# Fitting an antibody to a bacterial cupin

The starting design is an antibody Fv with no reliably predicted position on its target, a bacterial cupin domain-containing protein. All structures and binding effects here are computed, not measured in a laboratory.

Target: MGSRFVMKDEVETTSFDWGTAGMRGAPTSTGCESYVVMDVELAPGFAHAFHKHPEQDEMIIVKQGRIVQWLDDDKAELGPGDSVHIDRDVVHGSYNDFDEPAHLQVVLAPAHGEGGYTAVDVSAEDPWASKR

Starting design: VH: EVQLVESGGGLVQPGRSLRLSCTASGFTFSDYWMDWVRQAPGKGLEWVAEIKSKSYNYHTEYAESVKGRFTISRDDSKSIVYLQMNSLRTEDTALYYCTREINLDGGYAVYRGLEVWGKGTTVTVSS VL: DIQMTQSPSSVSASVGDRVTITCRASQSVGGLLNWYQQKPGKAPKLLIYKASTLQSGVPSRFSGSGSGTDFTLTISSLQPEDFASYFCQQTDEYPWTFGGGTKVEME

H: and L: mark the antibody's heavy and light chains, and unprefixed residues belong to the target. Numbering runs sequentially along each chain. Each variant is compared with its parent, the best design so far.

## The CDR3 loops

The first variant changes H:valine 110 to isoleucine, H:tyrosine 111 to tryptophan and L:tyrosine 94 to histidine. Its predicted hold on the target is looser. Neither design can be placed reliably, so contacts offer no explanation.

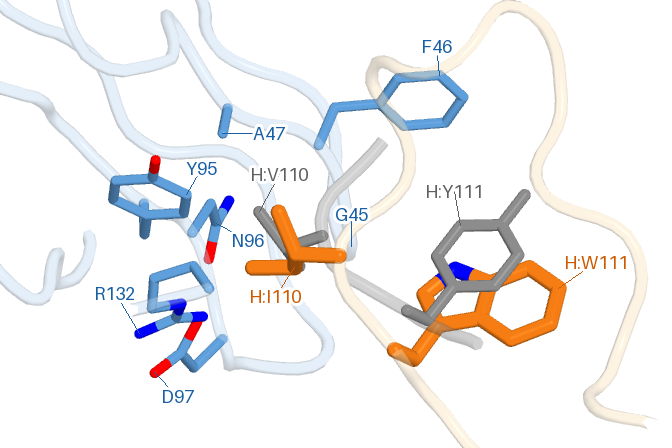
H:valine 110 to isoleucine and H:tyrosine 111 to tryptophan, with old side chains gray, new ones orange, and target residues including Gly45, Phe46 and Tyr95 blue. Each close-up shows one of several predicted models, with close polar atoms joined by dashes; the text counts only contacts that most of the models share.

With H:tyrosine 111 to glutamate alone, the antibody is predicted to bind more tightly, and this becomes the parent. A defined pose emerges, with H:Glu111 against Gly45. A slimmer, charged side chain may suit this spot better than an aromatic ring.

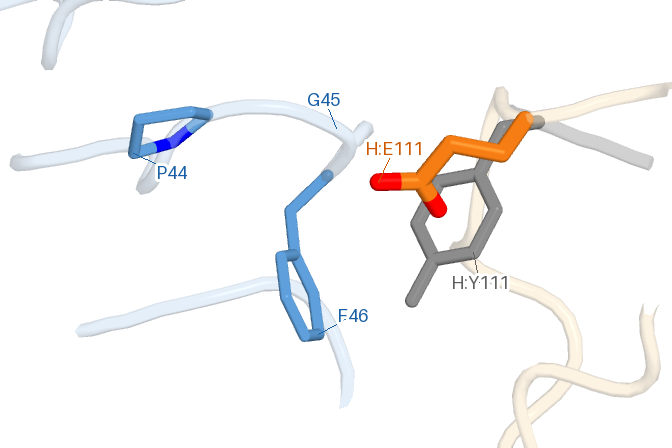
H:tyrosine 111 to glutamate, beside Pro44, Gly45 and Phe46.

## Around the target's Asp97

According to the model, L:leucine 32 to phenylalanine likely diminishes binding greatly. The leucine rests against Asp97, whereas the variant has no dependable pose. The ring may be too bulky, and leucine stays.

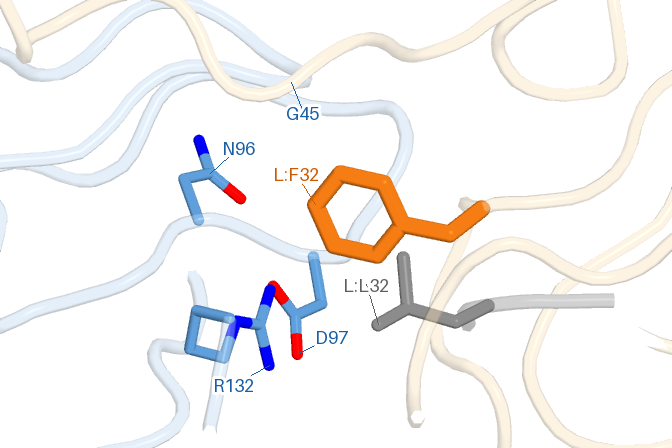
L:leucine 32 to phenylalanine, near Asn96, Asp97 and Arg132.

In this binder, H:valine 110 to isoleucine reduces predicted binding. The valine makes a backbone hydrogen bond with Gly45 and nestles against Gly45, Phe46, Tyr95, Asn96 and Asp97. One extra carbon leaves the placement uncertain, suggesting a snug fit in this pose.

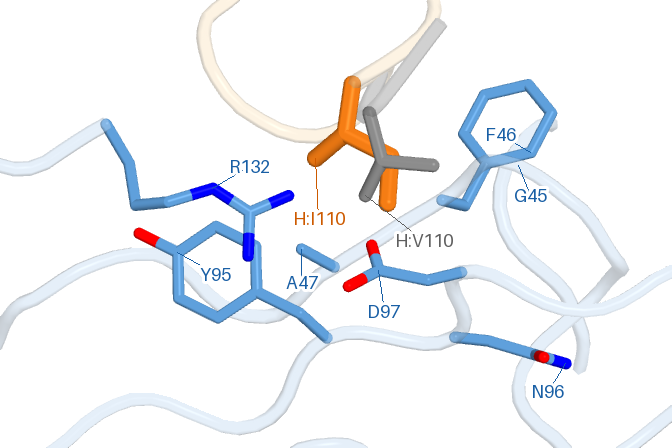
H:valine 110 to isoleucine, among Gly45, Phe46, Tyr95 and Asp97.

Following L:glycine 31 to threonine, computed binding is essentially unaltered. Glycine grazes Asp97 and Phe98, while threonine hydrogen-bonds to the Asp97 backbone. That bond may only repay the cost of displacing water, and the parent keeps glycine.

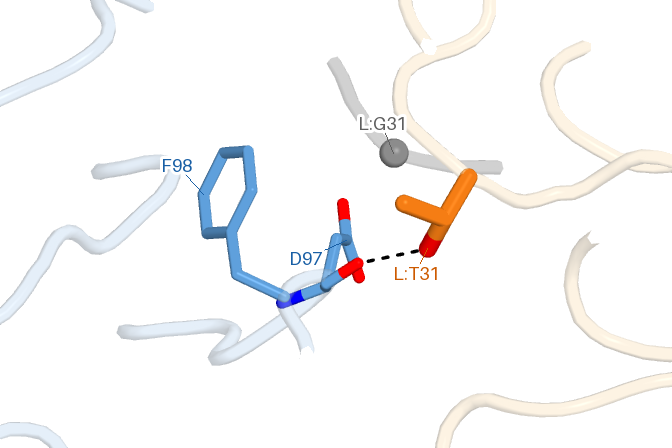
L:glycine 31 to threonine, beside Asp97 and Phe98.

## Loops from both chains

Should H:histidine 59 change to methionine, H:tyrosine 108 to valine and L:serine 28 to histidine, recognition is expected to deteriorate sharply. In the parent, H:His59 hydrogen-bonds to Asp126 and Ser130, H:Tyr108 lies against Trp18, Ala47 and His48, and L:Ser28 brushes Glu77. The variant has no clear pose, plausibly because it gives up both polar bonds and aromatic surface.

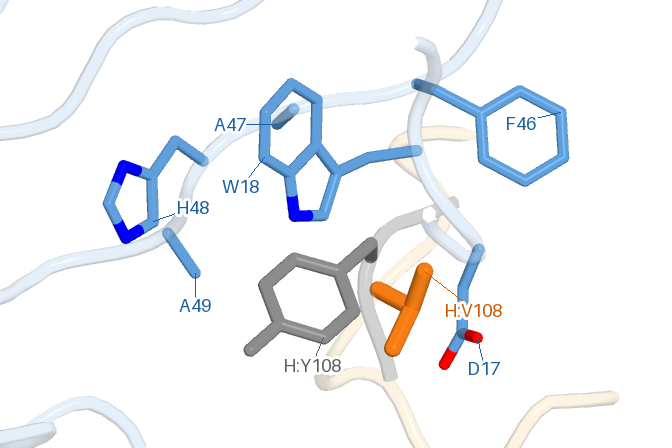
H:tyrosine 108 to valine, near Trp18, Ala47 and His48.

Next come L:leucine 32 to tyrosine and L:lysine 50 to asparagine. The modelled hold is far looser. The leucine meets Asp97 and the lysine skims Pro44, Gly45 and Asp97 through Asp99, but their replacements cannot be located reliably. Crowding at L:32 would fit the phenylalanine result, though either change could contribute.

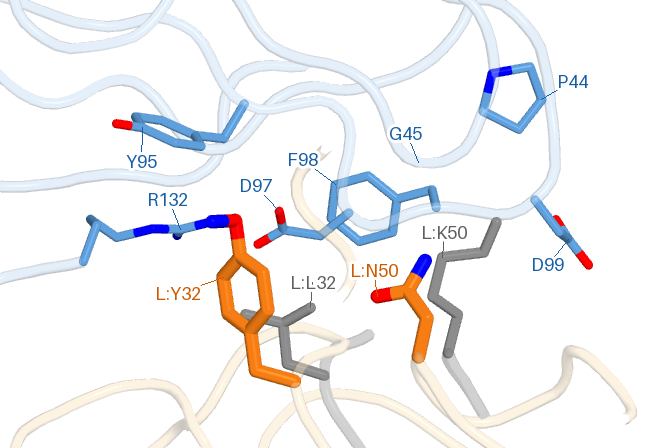
L:leucine 32 to tyrosine and L:lysine 50 to asparagine, near Gly45, Asp97 and Phe98.

## Along the target's Gly45 and Phe46

As for H:valine 110 to methionine, the prediction is looser binding. Valine's close fit between Gly45 and Asp97 gives way to an uncertain pose. A long, flexible side chain may be costly to hold still here.

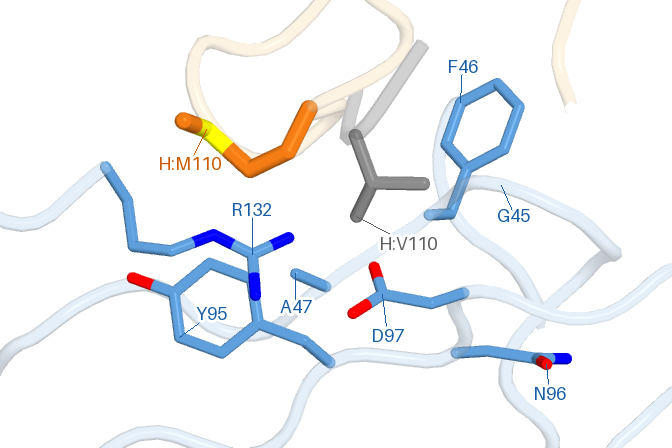
H:valine 110 to methionine, among Gly45, Phe46, Tyr95 and Asp97.

The model suggests that H:alanine 109 to threonine, H:valine 110 to tryptophan and L:lysine 50 to histidine together enhance binding. All are carried forward.

The antibody shifts. Where alanine only brushed Gly45, H:Thr109 takes over the backbone bond to it, contacts Phe46 and hydrogen-bonds to Asp97. H:Trp110 spreads across Pro44, Gly45, Asp97 and Phe98. L:His50 replaces glancing contacts with packing against Phe98 and hydrogen bonds to Asp99 and the Asp97 backbone. Meanwhile, CDR-H2 loses its Ala124 packing and its bonds to Ser130 and Arg132. The shift may explain why tryptophan fits where isoleucine and methionine fare poorly, but no single change can take the credit.

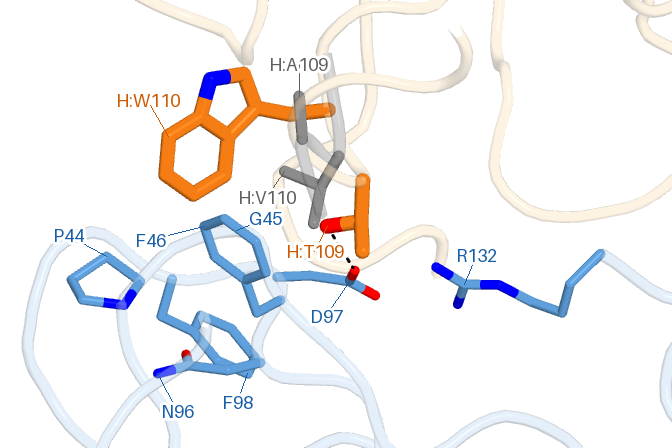
H:valine 110 to tryptophan and H:alanine 109 to threonine, overlaid near Gly45, Phe46, Asp97 and Phe98.

## CDR-H2 and the neighbouring loops

In this parent, H:histidine 59 to valine with L:leucine 32 to tryptophan greatly reduces predicted binding. The original residues touch Ala129 and Asp97 respectively, and the variant has no settled position. Another ring at L:32 is a possible cause.

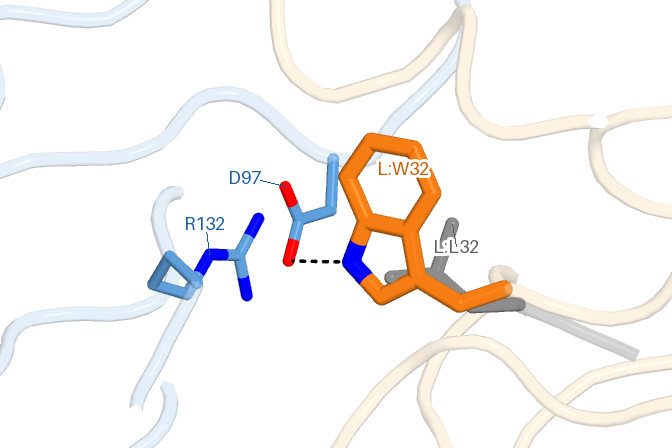
L:leucine 32 to tryptophan, beside Asp97 and Arg132.

After changing H:lysine 52 to leucine, H:tyrosine 108 to serine and L:leucine 32 to lysine, computed binding is much reduced. H:Lys52 only grazes Ala129 and Arg132, but H:Tyr108 covers Gly45 and Phe46, and L:Leu32 meets Asp97. Losing that packing may be why the pose becomes unclear.

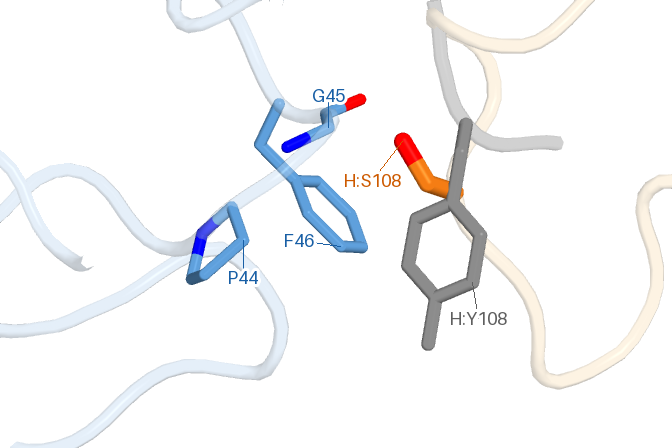
H:tyrosine 108 to serine, overlaid on the parent's pose near Pro44, Gly45 and Phe46.

If H:lysine 52 goes to tyrosine, H:histidine 59 to tryptophan and L:tyrosine 94 to serine, recognition is predicted to deteriorate badly. The parent's residues gather around Ala129, Ser130 and Arg132 in the target's tail. Redistributing bulk may spoil that fit, although the new contacts are uncertain.

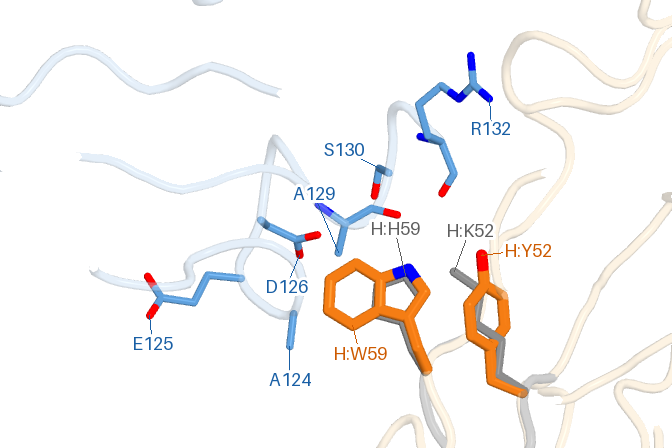
H:histidine 59 to tryptophan and H:lysine 52 to tyrosine, overlaid on the parent's pose near Asp126, Ala129, Ser130 and Arg132.

## The light chain near the target's Lys75 and Phe98

Here the changes are H:glycine 107 to arginine, L:leucine 32 to tryptophan and L:aspartate 92 to tyrosine. The predicted hold is far looser. Bulk replaces a light touch on Gly45 and leucine's packing on Asp97, and no reliable pose remains. Removing L:Asp92 eliminates a like charge near Asp97, but also sacrifices salt bridges to Lys75 and Arg132, probably a poor trade.

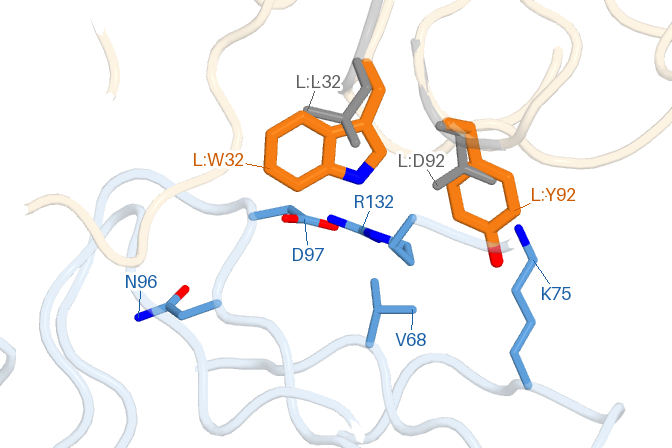
L:aspartate 92 to tyrosine and L:leucine 32 to tryptophan, overlaid on the parent's pose near Lys75, Asp97 and Arg132.

With L:glycine 30 to tyrosine and L:histidine 50 back to lysine, the antibody is predicted to bind far more tightly. Both are kept.

Glycine had no steady contact, while L:Tyr30 lies across Val68, Lys75, Glu77 and Phe98, a partly greasy, partly charged patch that plausibly suits a ring with a polar tip. L:Lys50 exchanges histidine's bonds for one to the Phe98 backbone and rests against Gly45 and Asp97. The pose shifts again: H:Tyr108 and H:Thr109 release Gly45, and CDR-H2 regains its Ala124 packing and bonds to Ser130 and Arg132. The contributions of the two changes cannot be separated.

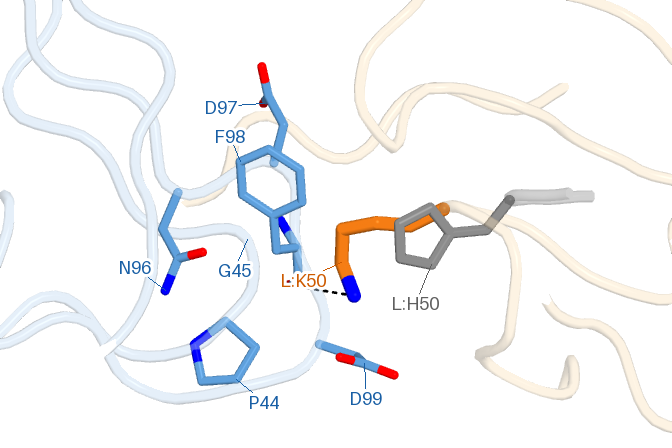
L:histidine 50 to lysine, near Gly45, Asp97, Phe98 and Asp99.

## The target's C-terminal tail

By the model's account, H:histidine 59 to tyrosine with H:threonine 109 to methionine likely weakens binding severely. The histidine bonds to Asp126 and Ser130, and the threonine leans on Phe46. The longer replacements may not fit that geometry, and the placement becomes doubtful.

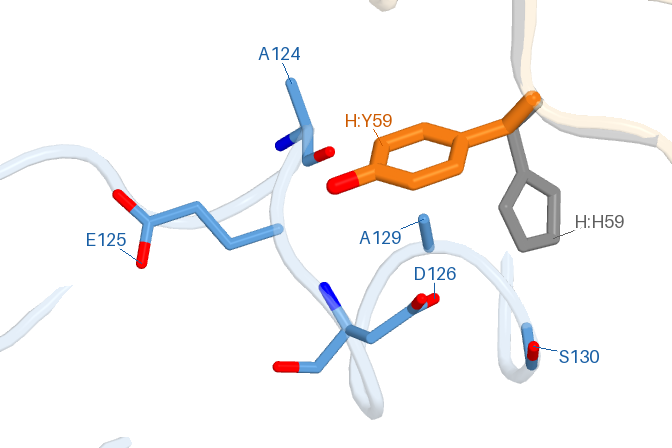
H:histidine 59 to tyrosine, overlaid on the parent's pose near Asp126, Ala129 and Ser130.

In the same parent, H:serine 55 to phenylalanine sharply reduces predicted binding. Both residues merely brush Ala124. Elsewhere L:Lys50 loses its packing against Asp97, but the contacts do not explain so large a drop.

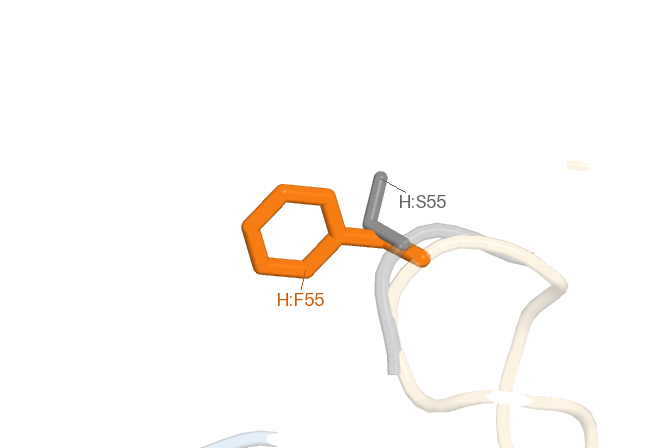
H:serine 55 to phenylalanine, with no target residue close enough to draw.

Following L:tyrosine 94 to glutamate, modelled binding falls steeply. The ring sits against Ser130, while the variant finds no convincing pose. Losing a broad packing surface, and adding a charge that prefers water, may both matter.

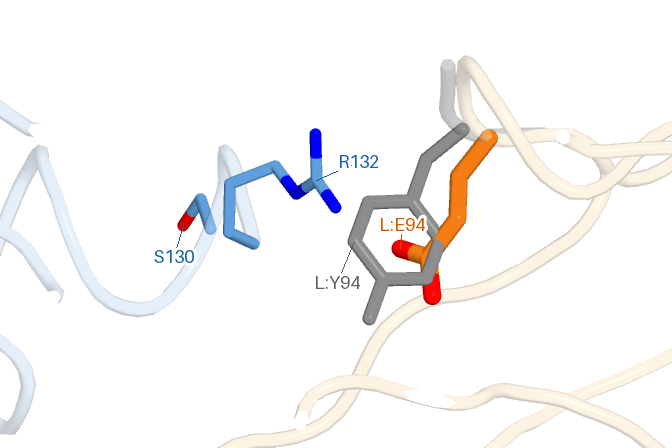
L:tyrosine 94 to glutamate, beside Ser130 and Arg132.

## The whole interface

The best design carries H:alanine 109 to threonine, H:valine 110 to tryptophan, H:tyrosine 111 to glutamate and L:glycine 30 to tyrosine. It is predicted to bind far better than the start, with moderate confidence in its interface.

Final design: VH: EVQLVESGGGLVQPGRSLRLSCTASGFTFSDYWMDWVRQAPGKGLEWVAEIKSKSYNYHTEYAESVKGRFTISRDDSKSIVYLQMNSLRTEDTALYYCTREINLDGGYTWERGLEVWGKGTTVTVSS VL: DIQMTQSPSSVSASVGDRVTITCRASQSVYGLLNWYQQKPGKAPKLLIYKASTLQSGVPSRFSGSGSGTDFTLTISSLQPEDFASYFCQQTDEYPWTFGGGTKVEME

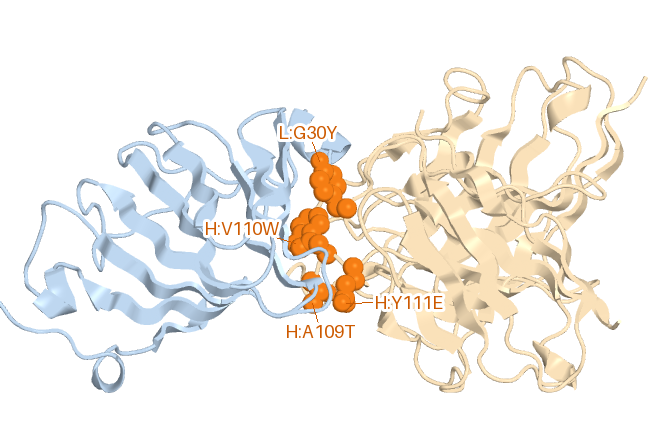
The final complex, with the target pale blue, the binder pale orange and side chains that differ from the start as orange spheres.

The predictions favor a CDR-H3 that follows the target's Gly45 to Ala47 strand. Aromatic H:Tyr108 and H:Trp110 combine packing with backbone hydrogen bonds, while compact H:Thr109 meets Phe46 and H:Glu111 meets Gly45. Of the retained changes, only the glutamate shows a benefit in isolation.

On the light chain, they favor tyrosine at L:30 together with lysine at L:50 around Phe98, leucine at L:32 against Asp97, and acidic L:Asp92 and L:Glu93 facing Lys75. At the target's tail, they favor hydrogen bonding from H:Lys52 and H:His59, and an aromatic ring at L:94.

They disfavor rings at L:32, phenylalanine at H:55, glutamate at L:94, and simply lengthening valine at H:110 to isoleucine or methionine. Every variant replacing H:His59 or H:Tyr108 also has far weaker predicted binding, though always alongside other changes.